Designing a minibinder against an EF-hand domain protein

The target is EF-hand calcium-binding domain-containing protein 9-like from Clupeocephala, possibly a single domain of it. The binder has 77 residues.

Target sequence: MKLKKGVFFHNLDFDTNHCLFSLSNTRVIYEYFCLLDVHLKRSLNDVQFFCFMRHVTDLKKTKIMLTFDMLDSDGDGEIRFDEFYILACILLSSKHHVGNRFLHRHPHSAFNLLDVDCSRTIILNEFKSLGFLFNLKSNQIEKLFSDFDTTHDERLNYKEFQMFTKMYNLSQEKE

Starting binder: RRRRSRRRRWKNFDKEFEEIELTFEVVFAFLEMLRNGEDDEEEFEKLLKKLPPDQAEHVLKQYYRLKRRLGGDDDDN

Modelled complex:
Amino acid sequence: MKLKKGVFFHNLDFDTNHCLFSLSNTRVIYEYFCLLDVHLKRSLNDVQFFCFMRHVTDLKKTKIMLTFDMLDSDGDGEIRFDEFYILACILLSSKHHVGNRFLHRHPHSAFNLLDVDCSRTIILNEFKSLGFLFNLKSNQIEKLFSDFDTTHDERLNYKEFQMFTKMYNLSQEKE
Amino acid sequence: RRRRSRRRRWKNFDKEFEEIELTFEVVFAFLEMLRNGEDDEEEFEKLLKKLPPDQAEHVLKQYYRLKRRLGGDDDDN
């Protein structure tokens, strides 16, 4: 996944160590969100999200749909600013090739997103379909799953996932 | 039954897509002019005329709020 040249929030000061924007730049992202909110609902529907993602990424329709479904935590077809902000952090982390740091710094947020069926576990095949957001290939996810899925049910609970993110972070950092 | 209803949301996509795509083309054109430091009133008016009046008003209002937030060009003297 690549960000297109000239994407507006791409030029903001993004902290690649903590995978966050500053408070002042968070306000800029909020104004950007408000600009996209053309229906004045304080949320983006699937059409608005699709048009936005087409303009800012090279992702195909299927991957855009997967990303929307991951972010739509309420299942009501609307993305609110909290999800939009997390998306911006994920996109910038991926662009800077620090998806390992995002997962390690924000394991609770990442787990809640990847817990697609709200079972309090992450399913192997669902995680593989979303790996592109975190600089993870399917074979990397499979290998790390086999190391941390202690119940051998192709699911990770939060504690196992947190260990996964620590190992992934170590493998990507030189030290 | 906690699975989010993903596919149903995408069924009505085409009805709204043409309107939103046009609106976002205008939005991203404004963002490009903002990034380049351009301030072409004739181009602004041309782009805004493509939109329904309520969306044109919204886009213009939010554009200037965003421009002000980015902050270097203070008009508050």

The site is largely helical, including target residues Arg27 to Leu36 and Asp46 to Val56, with loops alongside. The binder meets it with helices 1 and 3 and an arginine-rich N-terminal loop. All structures and binding outcomes here are computational estimates, and none has been measured. Each design mutates the best binder so far, called the working design, and is compared with it.

Design 1. Modeling suggests that, upon F13W/Q62N, the binder gains affinity for the target. In helix 1, Trp13 keeps the phenylalanine's contacts with target Val47 and Phe50 and also reaches Asp46. In helix 3, Asn62 lies against target Cys34 and Leu35, as glutamine did. The larger ring may cover more surface, but neither mutation is tested alone. Both carry forward into the working design.

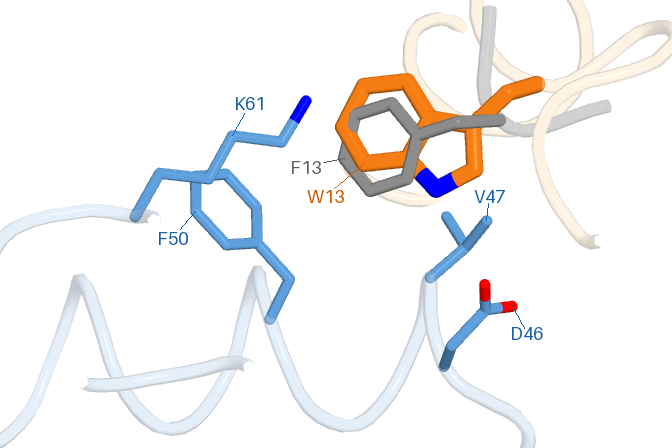
F13W beside target Asp46, Val47, Phe50 and Lys61, with the old side chain gray, the new one orange and target residues blue. These views use one predicted model apiece and draw its polar contacts as dashes; the discussion ignores those that don't recur across predictions.

Design 2. The S5Y/W13A/L66S form is predicted to perform far worse than the working design. No reliable bound structure emerges, so only the old contacts guide us. Binder Ser5 merely grazed the target, but Trp13 covered target Val47 and Phe50, and Leu66 in helix 3 met Phe8, Val28 and Glu31. Shrinking both hydrophobic side chains plausibly removes much of the grip.

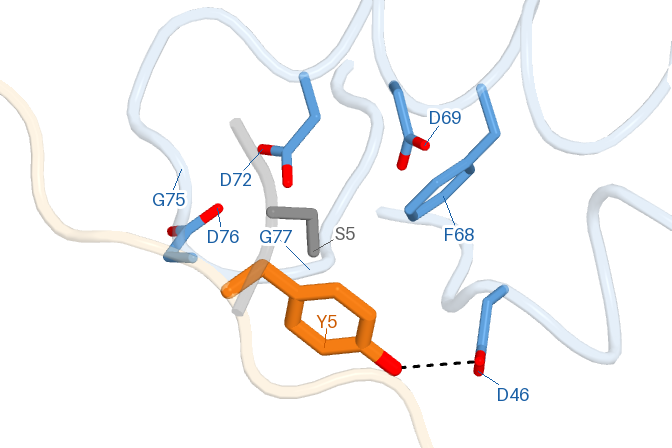
S5Y with target Asp46, Phe68, Asp69, Asp72 and Gly75 to Gly77.

Design 3. The Y63D/L66N variant is expected to bind far more weakly than the working design. Binder Tyr63 only brushed target Leu35, whereas Leu66 rested on Phe8, Val28 and Glu31. Neither replacement holds a lasting contact. Polar asparagine probably suits that partly nonpolar patch poorly, though the new aspartate may also unsettle helix 3.

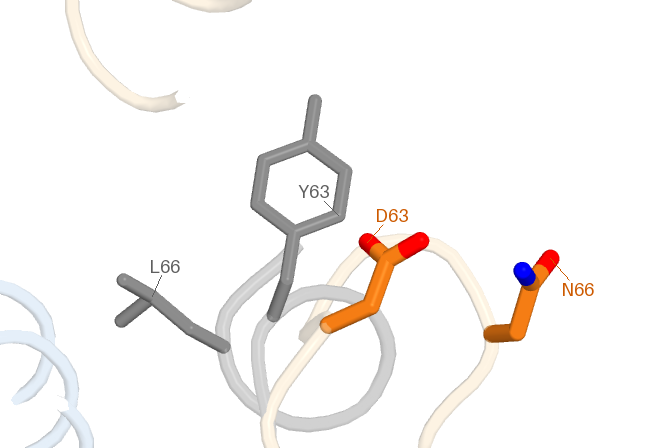
L66N and Y63D, with the old binder overlaid on the new pose and no target residue near enough to draw.

Design 4. What L31Y/L34R/L66E produces is much weaker predicted binding. In helix 1, Tyr31 trades target Leu35 for Phe8 while keeping Tyr32, and Arg34 gains a salt bridge to target Glu31. Binder Glu66 gives up Phe8 and Val28 and puts its negative charge beside that same glutamate. Repulsion and lost nonpolar contact may outweigh the new bridge.

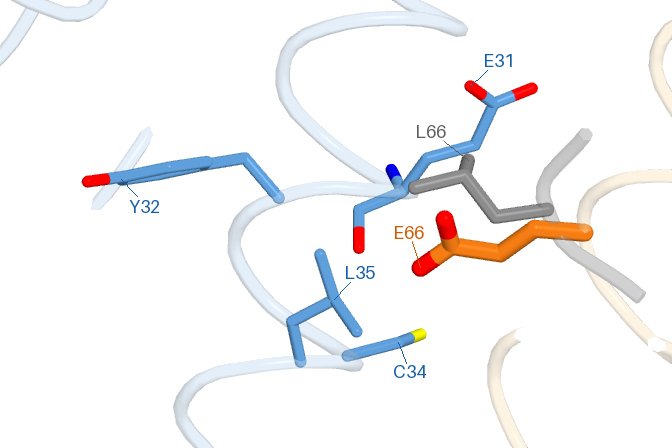
L66E near target Glu31, Tyr32, Cys34 and Leu35, with the old binder overlaid on the new pose.

Design 5. R4W/H58K/V59F makes binding much weaker in the model. Binder Trp4 gains contacts around target Phe68 and Asp76, and Phe59 settles against Leu35. However, binder His58 hydrogen-bonded to the backbone of target Cys34 and Leu35, and Lys58 retains only a contact with Leu40. The binder also shifts position. Those backbone bonds may have helped to seat helix 3.

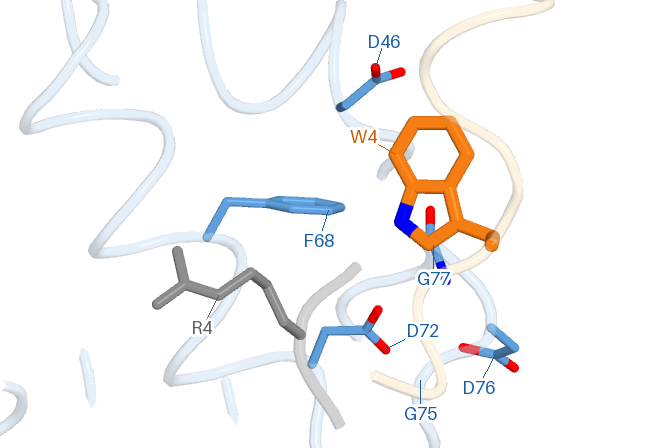
R4W near target Asp46, Phe68, Asp72 and Gly75 to Gly77, with the old binder overlaid on the new pose.

Design 6. Modeling suggests that, upon R9K/I20M, the binder roughly retains its affinity. Binder position 9 has no persistent contact with either side chain. Met20 keeps the isoleucine's partners, target Val47, Gln48 and Cys51, and extends to Val38 and His39. This spot seems to accept either hydrophobic residue, and the working design stays unchanged.

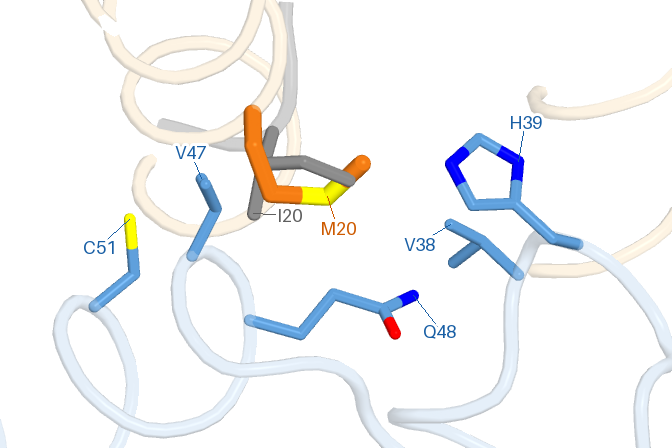
I20M among target Val38, His39, Val47, Gln48 and Cys51.

Design 7. The R3Q/R7Q/E16S form is predicted to perform worse than the working design. The binder's two loop arginines made only glancing contacts, which the glutamines lose. Glu16 in helix 1 hydrogen-bonded to target His39 and Asn45, and serine appears too short to reach them. That is a likely cost, although removing positive charge near an acidic target loop could contribute.

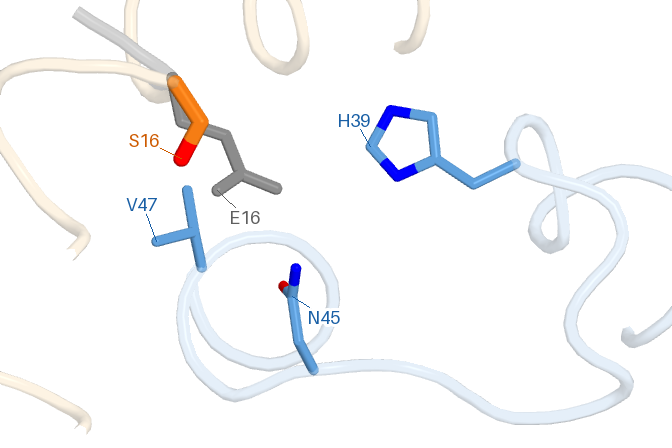
E16S with target His39, Asn45 and Val47.

Design 8. The R7K/F28L/L34W variant is expected to bind far more weakly. The model cannot place it with confidence. Phe28 in helix 1 lay against target Leu36 and His55, while binder Arg7 and Leu34 hardly met the target. Losing the ring or accommodating a bulky tryptophan could be responsible, but the contacts cannot tell us which.

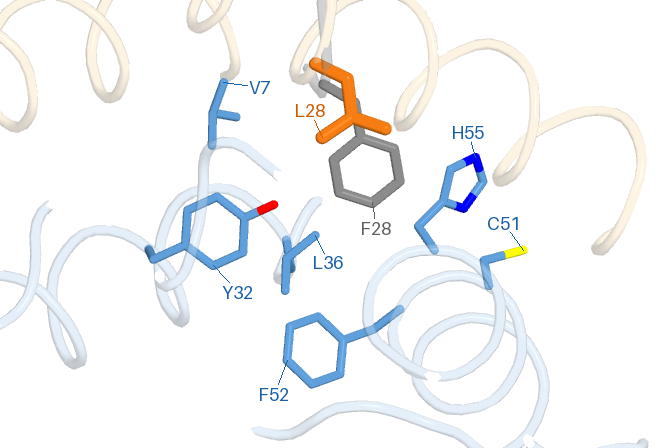
F28L with target Val7, Tyr32, Leu36, Cys51, Phe52 and His55.

Design 9. What W13Y/F24L/L31Q produces is much weaker predicted binding. Again there is no dependable complex to inspect. Binder Phe24 sat centrally among target Leu36, Val38, Gln48 and Cys51, flanked by Trp13 near target Phe50 and Leu31 on target Tyr32 and Leu35. Making these smaller or more polar together probably erodes the hydrophobic face of helix 1.

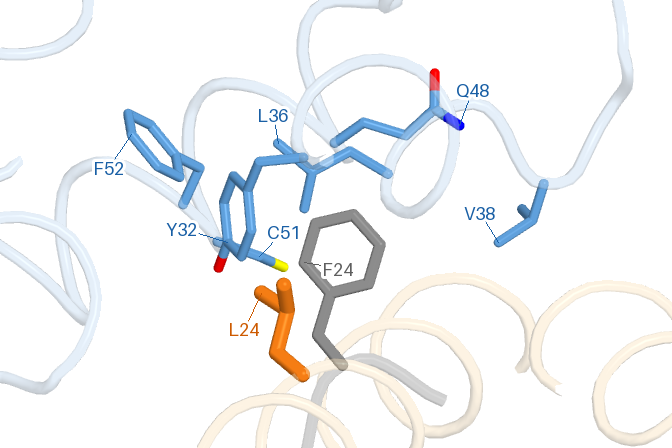
F24L among target Tyr32, Leu36, Val38, Gln48, Cys51 and Phe52.

Design 10. W13L/F28L makes computed binding much weaker. Binder Leu13 fails to hold the tryptophan's contacts, and Leu28 keeps target His55 but exchanges Leu36 for Phe8. The binder shifts, and its Glu16 loses the hydrogen bonds to target His39 and Asn45. A large ring at 13 may steady this end of helix 1, though the two effects are not separated.

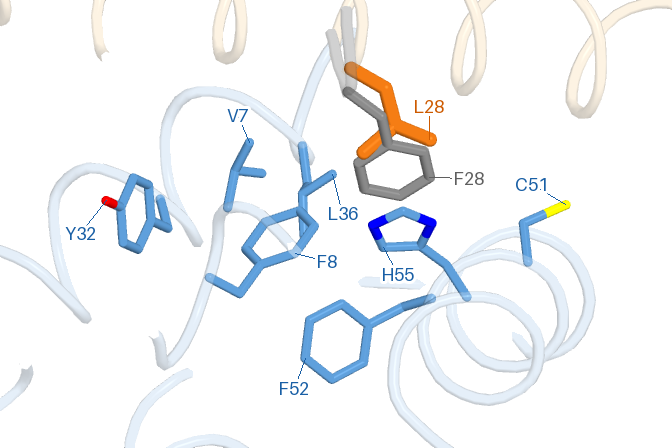
F28L with target Val7, Phe8, Tyr32, Leu36, Cys51, Phe52 and His55.

Design 11. Modeling suggests that, upon V27I/R35N/R65K, the binder gains affinity. Ile27 keeps valine's contact with target Leu35. Asn35, also in helix 1, preserves arginine's hydrogen bond to the target Gly6 backbone and adds one to Asn11. Lys65 in helix 3 largely withdraws from target Glu31. Elsewhere, binder Glu21 bonds to target His55, Phe24 reaches Phe52 and Phe28 reaches Val56. Helix 1 may therefore fit more snugly. The three mutations share the credit and all join the working design.

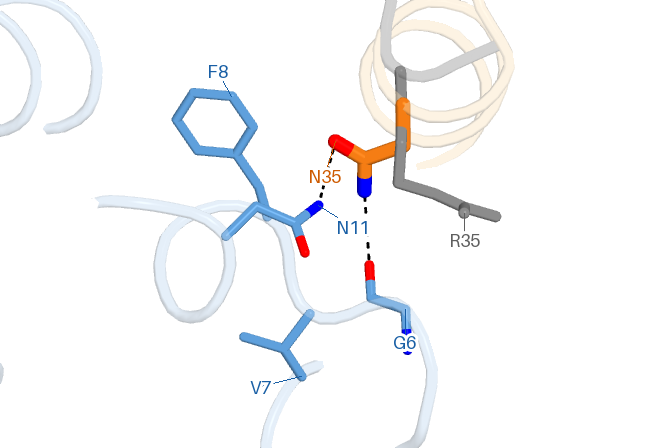
R35N beside target Gly6, Val7, Phe8 and Asn11.

Design 12. The S5N/Y63P/R69G form is predicted to perform far worse than the working design. Binder position 5 remains marginal. Arg69 lay along target Arg27, Val28 and Glu31, despite the like charge of Arg27, whereas glycine only grazes Val28. Proline and glycine also tend to destabilize helices, so helix 3 may suffer in both shape and contact.

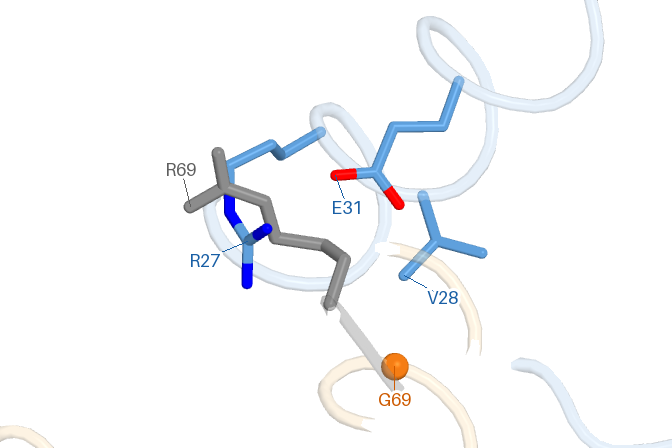
R69G with target Arg27, Val28 and Glu31.

Design 13. The R8L/I27S/L70Y variant is expected to bind far more weakly. Binder position 8 stays free of lasting contacts. Ser27 still meets target Leu35 but offers less nonpolar surface, and Tyr70 in helix 3 replaces leucine's contact with target Val28 by a hydrogen bond to Tyr32. Polar groups seem a poor exchange for hydrophobic contact here.

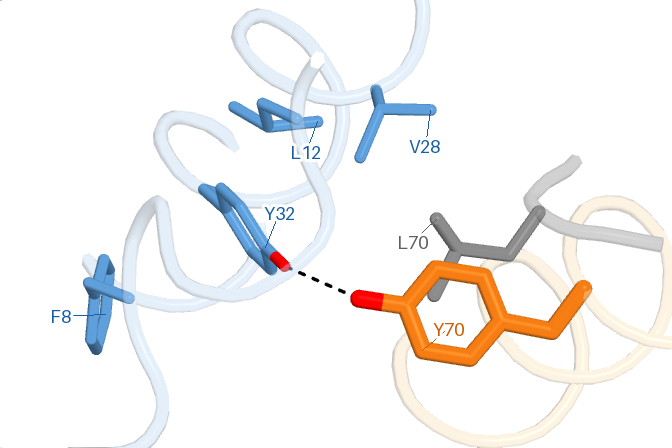
L70Y with target Phe8, Leu12, Val28 and Tyr32.

Design 14. What R1S/R9K produces is essentially unaltered predicted binding. Binder position 1 engages nothing steadily before or after. Arg9 forms a salt bridge to target Asp46 in the working design, and lysine loses it, which suggests that this loop contact adds little. Neither mutation is kept.

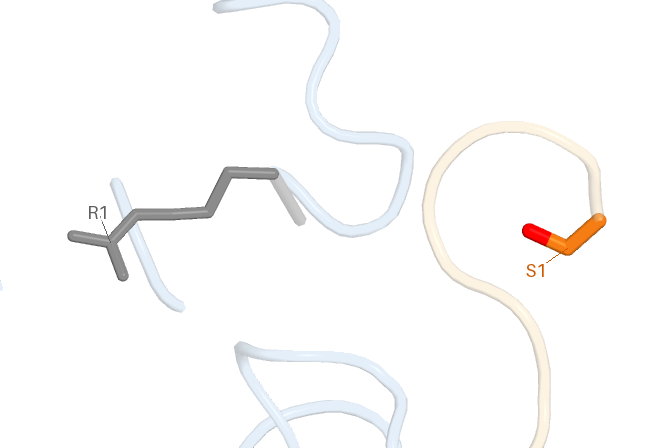
R1S, with the old binder overlaid on the new pose and no target residue near enough to draw.

Design 15. S5T/E21N/F28V makes computed binding about the same. Binder Thr5 has no stable partner. Asn21 replaces the salt bridge to target Arg54 with a hydrogen bond, losing His55 but touching Cys51. Val28 keeps target His55 and gains Val7 while leaving Tyr32, Leu36 and Val56. A ring at 28 thus appears dispensable, and the F28L results may owe much to their accompanying mutations. The working design stands.

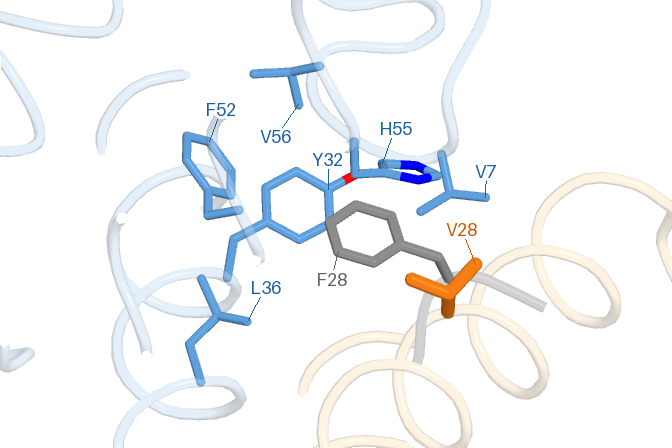
F28V with target Val7, Tyr32, Leu36, Phe52, His55 and Val56.

Design 16. Modeling suggests that, upon E16K/Y63R/R69K, the binder loses much of its affinity. Binder Lys16 gains a salt bridge to target Asp46 but abandons the hydrogen bonds to His39 and Asn45. Arg63 loses tyrosine's light touch on target Leu35, and Lys69 keeps only Glu31. As with serine at 16, losing glutamate's hydrogen-bond acceptors may be part of the cost.

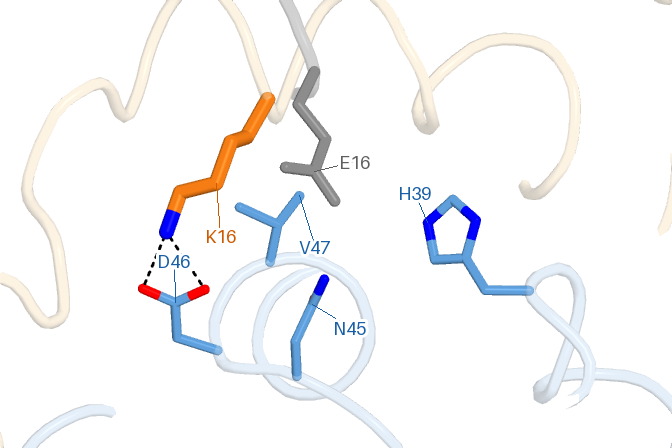
E16K with target His39, Asn45, Asp46 and Val47.

Design 17. The L31A/D73L form is predicted to perform worse than the working design. Binder Leu31 rested on target Tyr32 and Leu35, while alanine scarcely reaches Phe8 and Tyr32. Leu73, in the binder's C-terminal loop, makes new contacts with target Ser24, Asn25 and Val28. These peripheral gains apparently do not repay the gap left at helix 1.

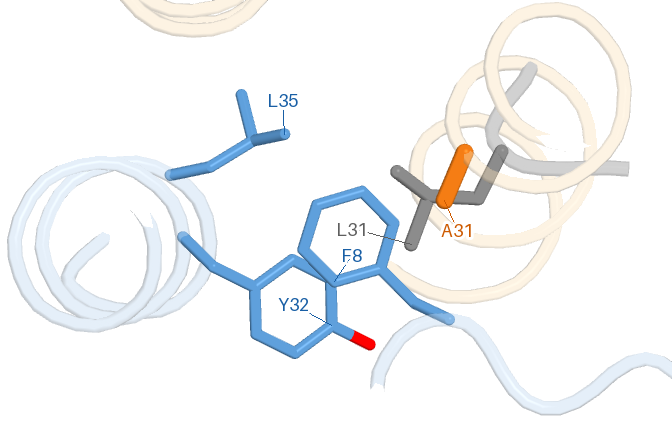
L31A with target Phe8, Tyr32 and Leu35.

The best predicted binder is design 11, which carries F13W/V27I/R35N/Q62N/R65K relative to the start and has a confidently modeled interface.

Final binder: RRRRSRRRRWKNWDKEFEEIELTFEVIFAFLEMLNNGEDDEEEFEKLLKKLPPDQAEHVLKNYYKLKRRLGGDDDDN

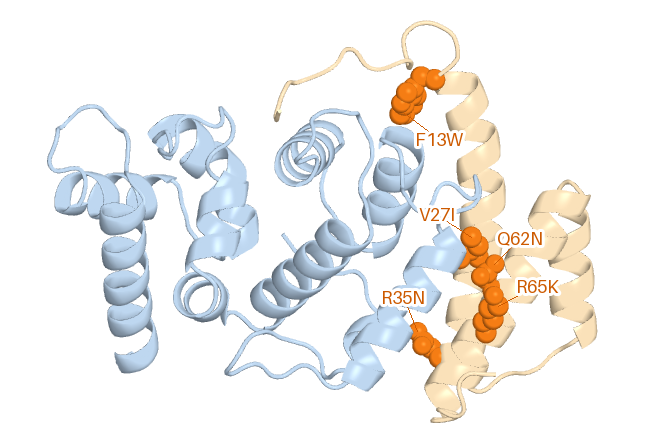
The final complex, with the target pale blue, the binder pale orange and side chains that differ from the start as orange spheres.

Because mutations come in groups, the preferences at single positions are inferences. The predictions favor a hydrophobic face on helix 1: tryptophan at 13 against target Val47 and Phe50, phenylalanines at 17 and 24 around target Cys51, and isoleucine at 27 and leucine at 31 over target Leu35. Binder position 20 appears to accept isoleucine or methionine, and position 28 phenylalanine or valine. On helix 3, the favored residues are leucines at 66 and 70 and arginine at 69, all against target Val28.

Around this core, the predictions favor specific hydrogen bonds: binder Glu16 to target His39 and Asn45, binder Asn35 to target Gly6 and Asn11, and binder His58 to the backbone of target Cys34 and Leu35. Binder positions 1 and 9 seem tolerant of the changes tried. The models argue against polar or acidic residues at 66, small or polar ones at 27 and 31, small ones at 13, and proline or glycine within helix 3. Every design replacing binder Tyr63 also fares badly, so it is safer kept despite its slight contact. New salt bridges or loop contacts do not appear to compensate for a disturbed core.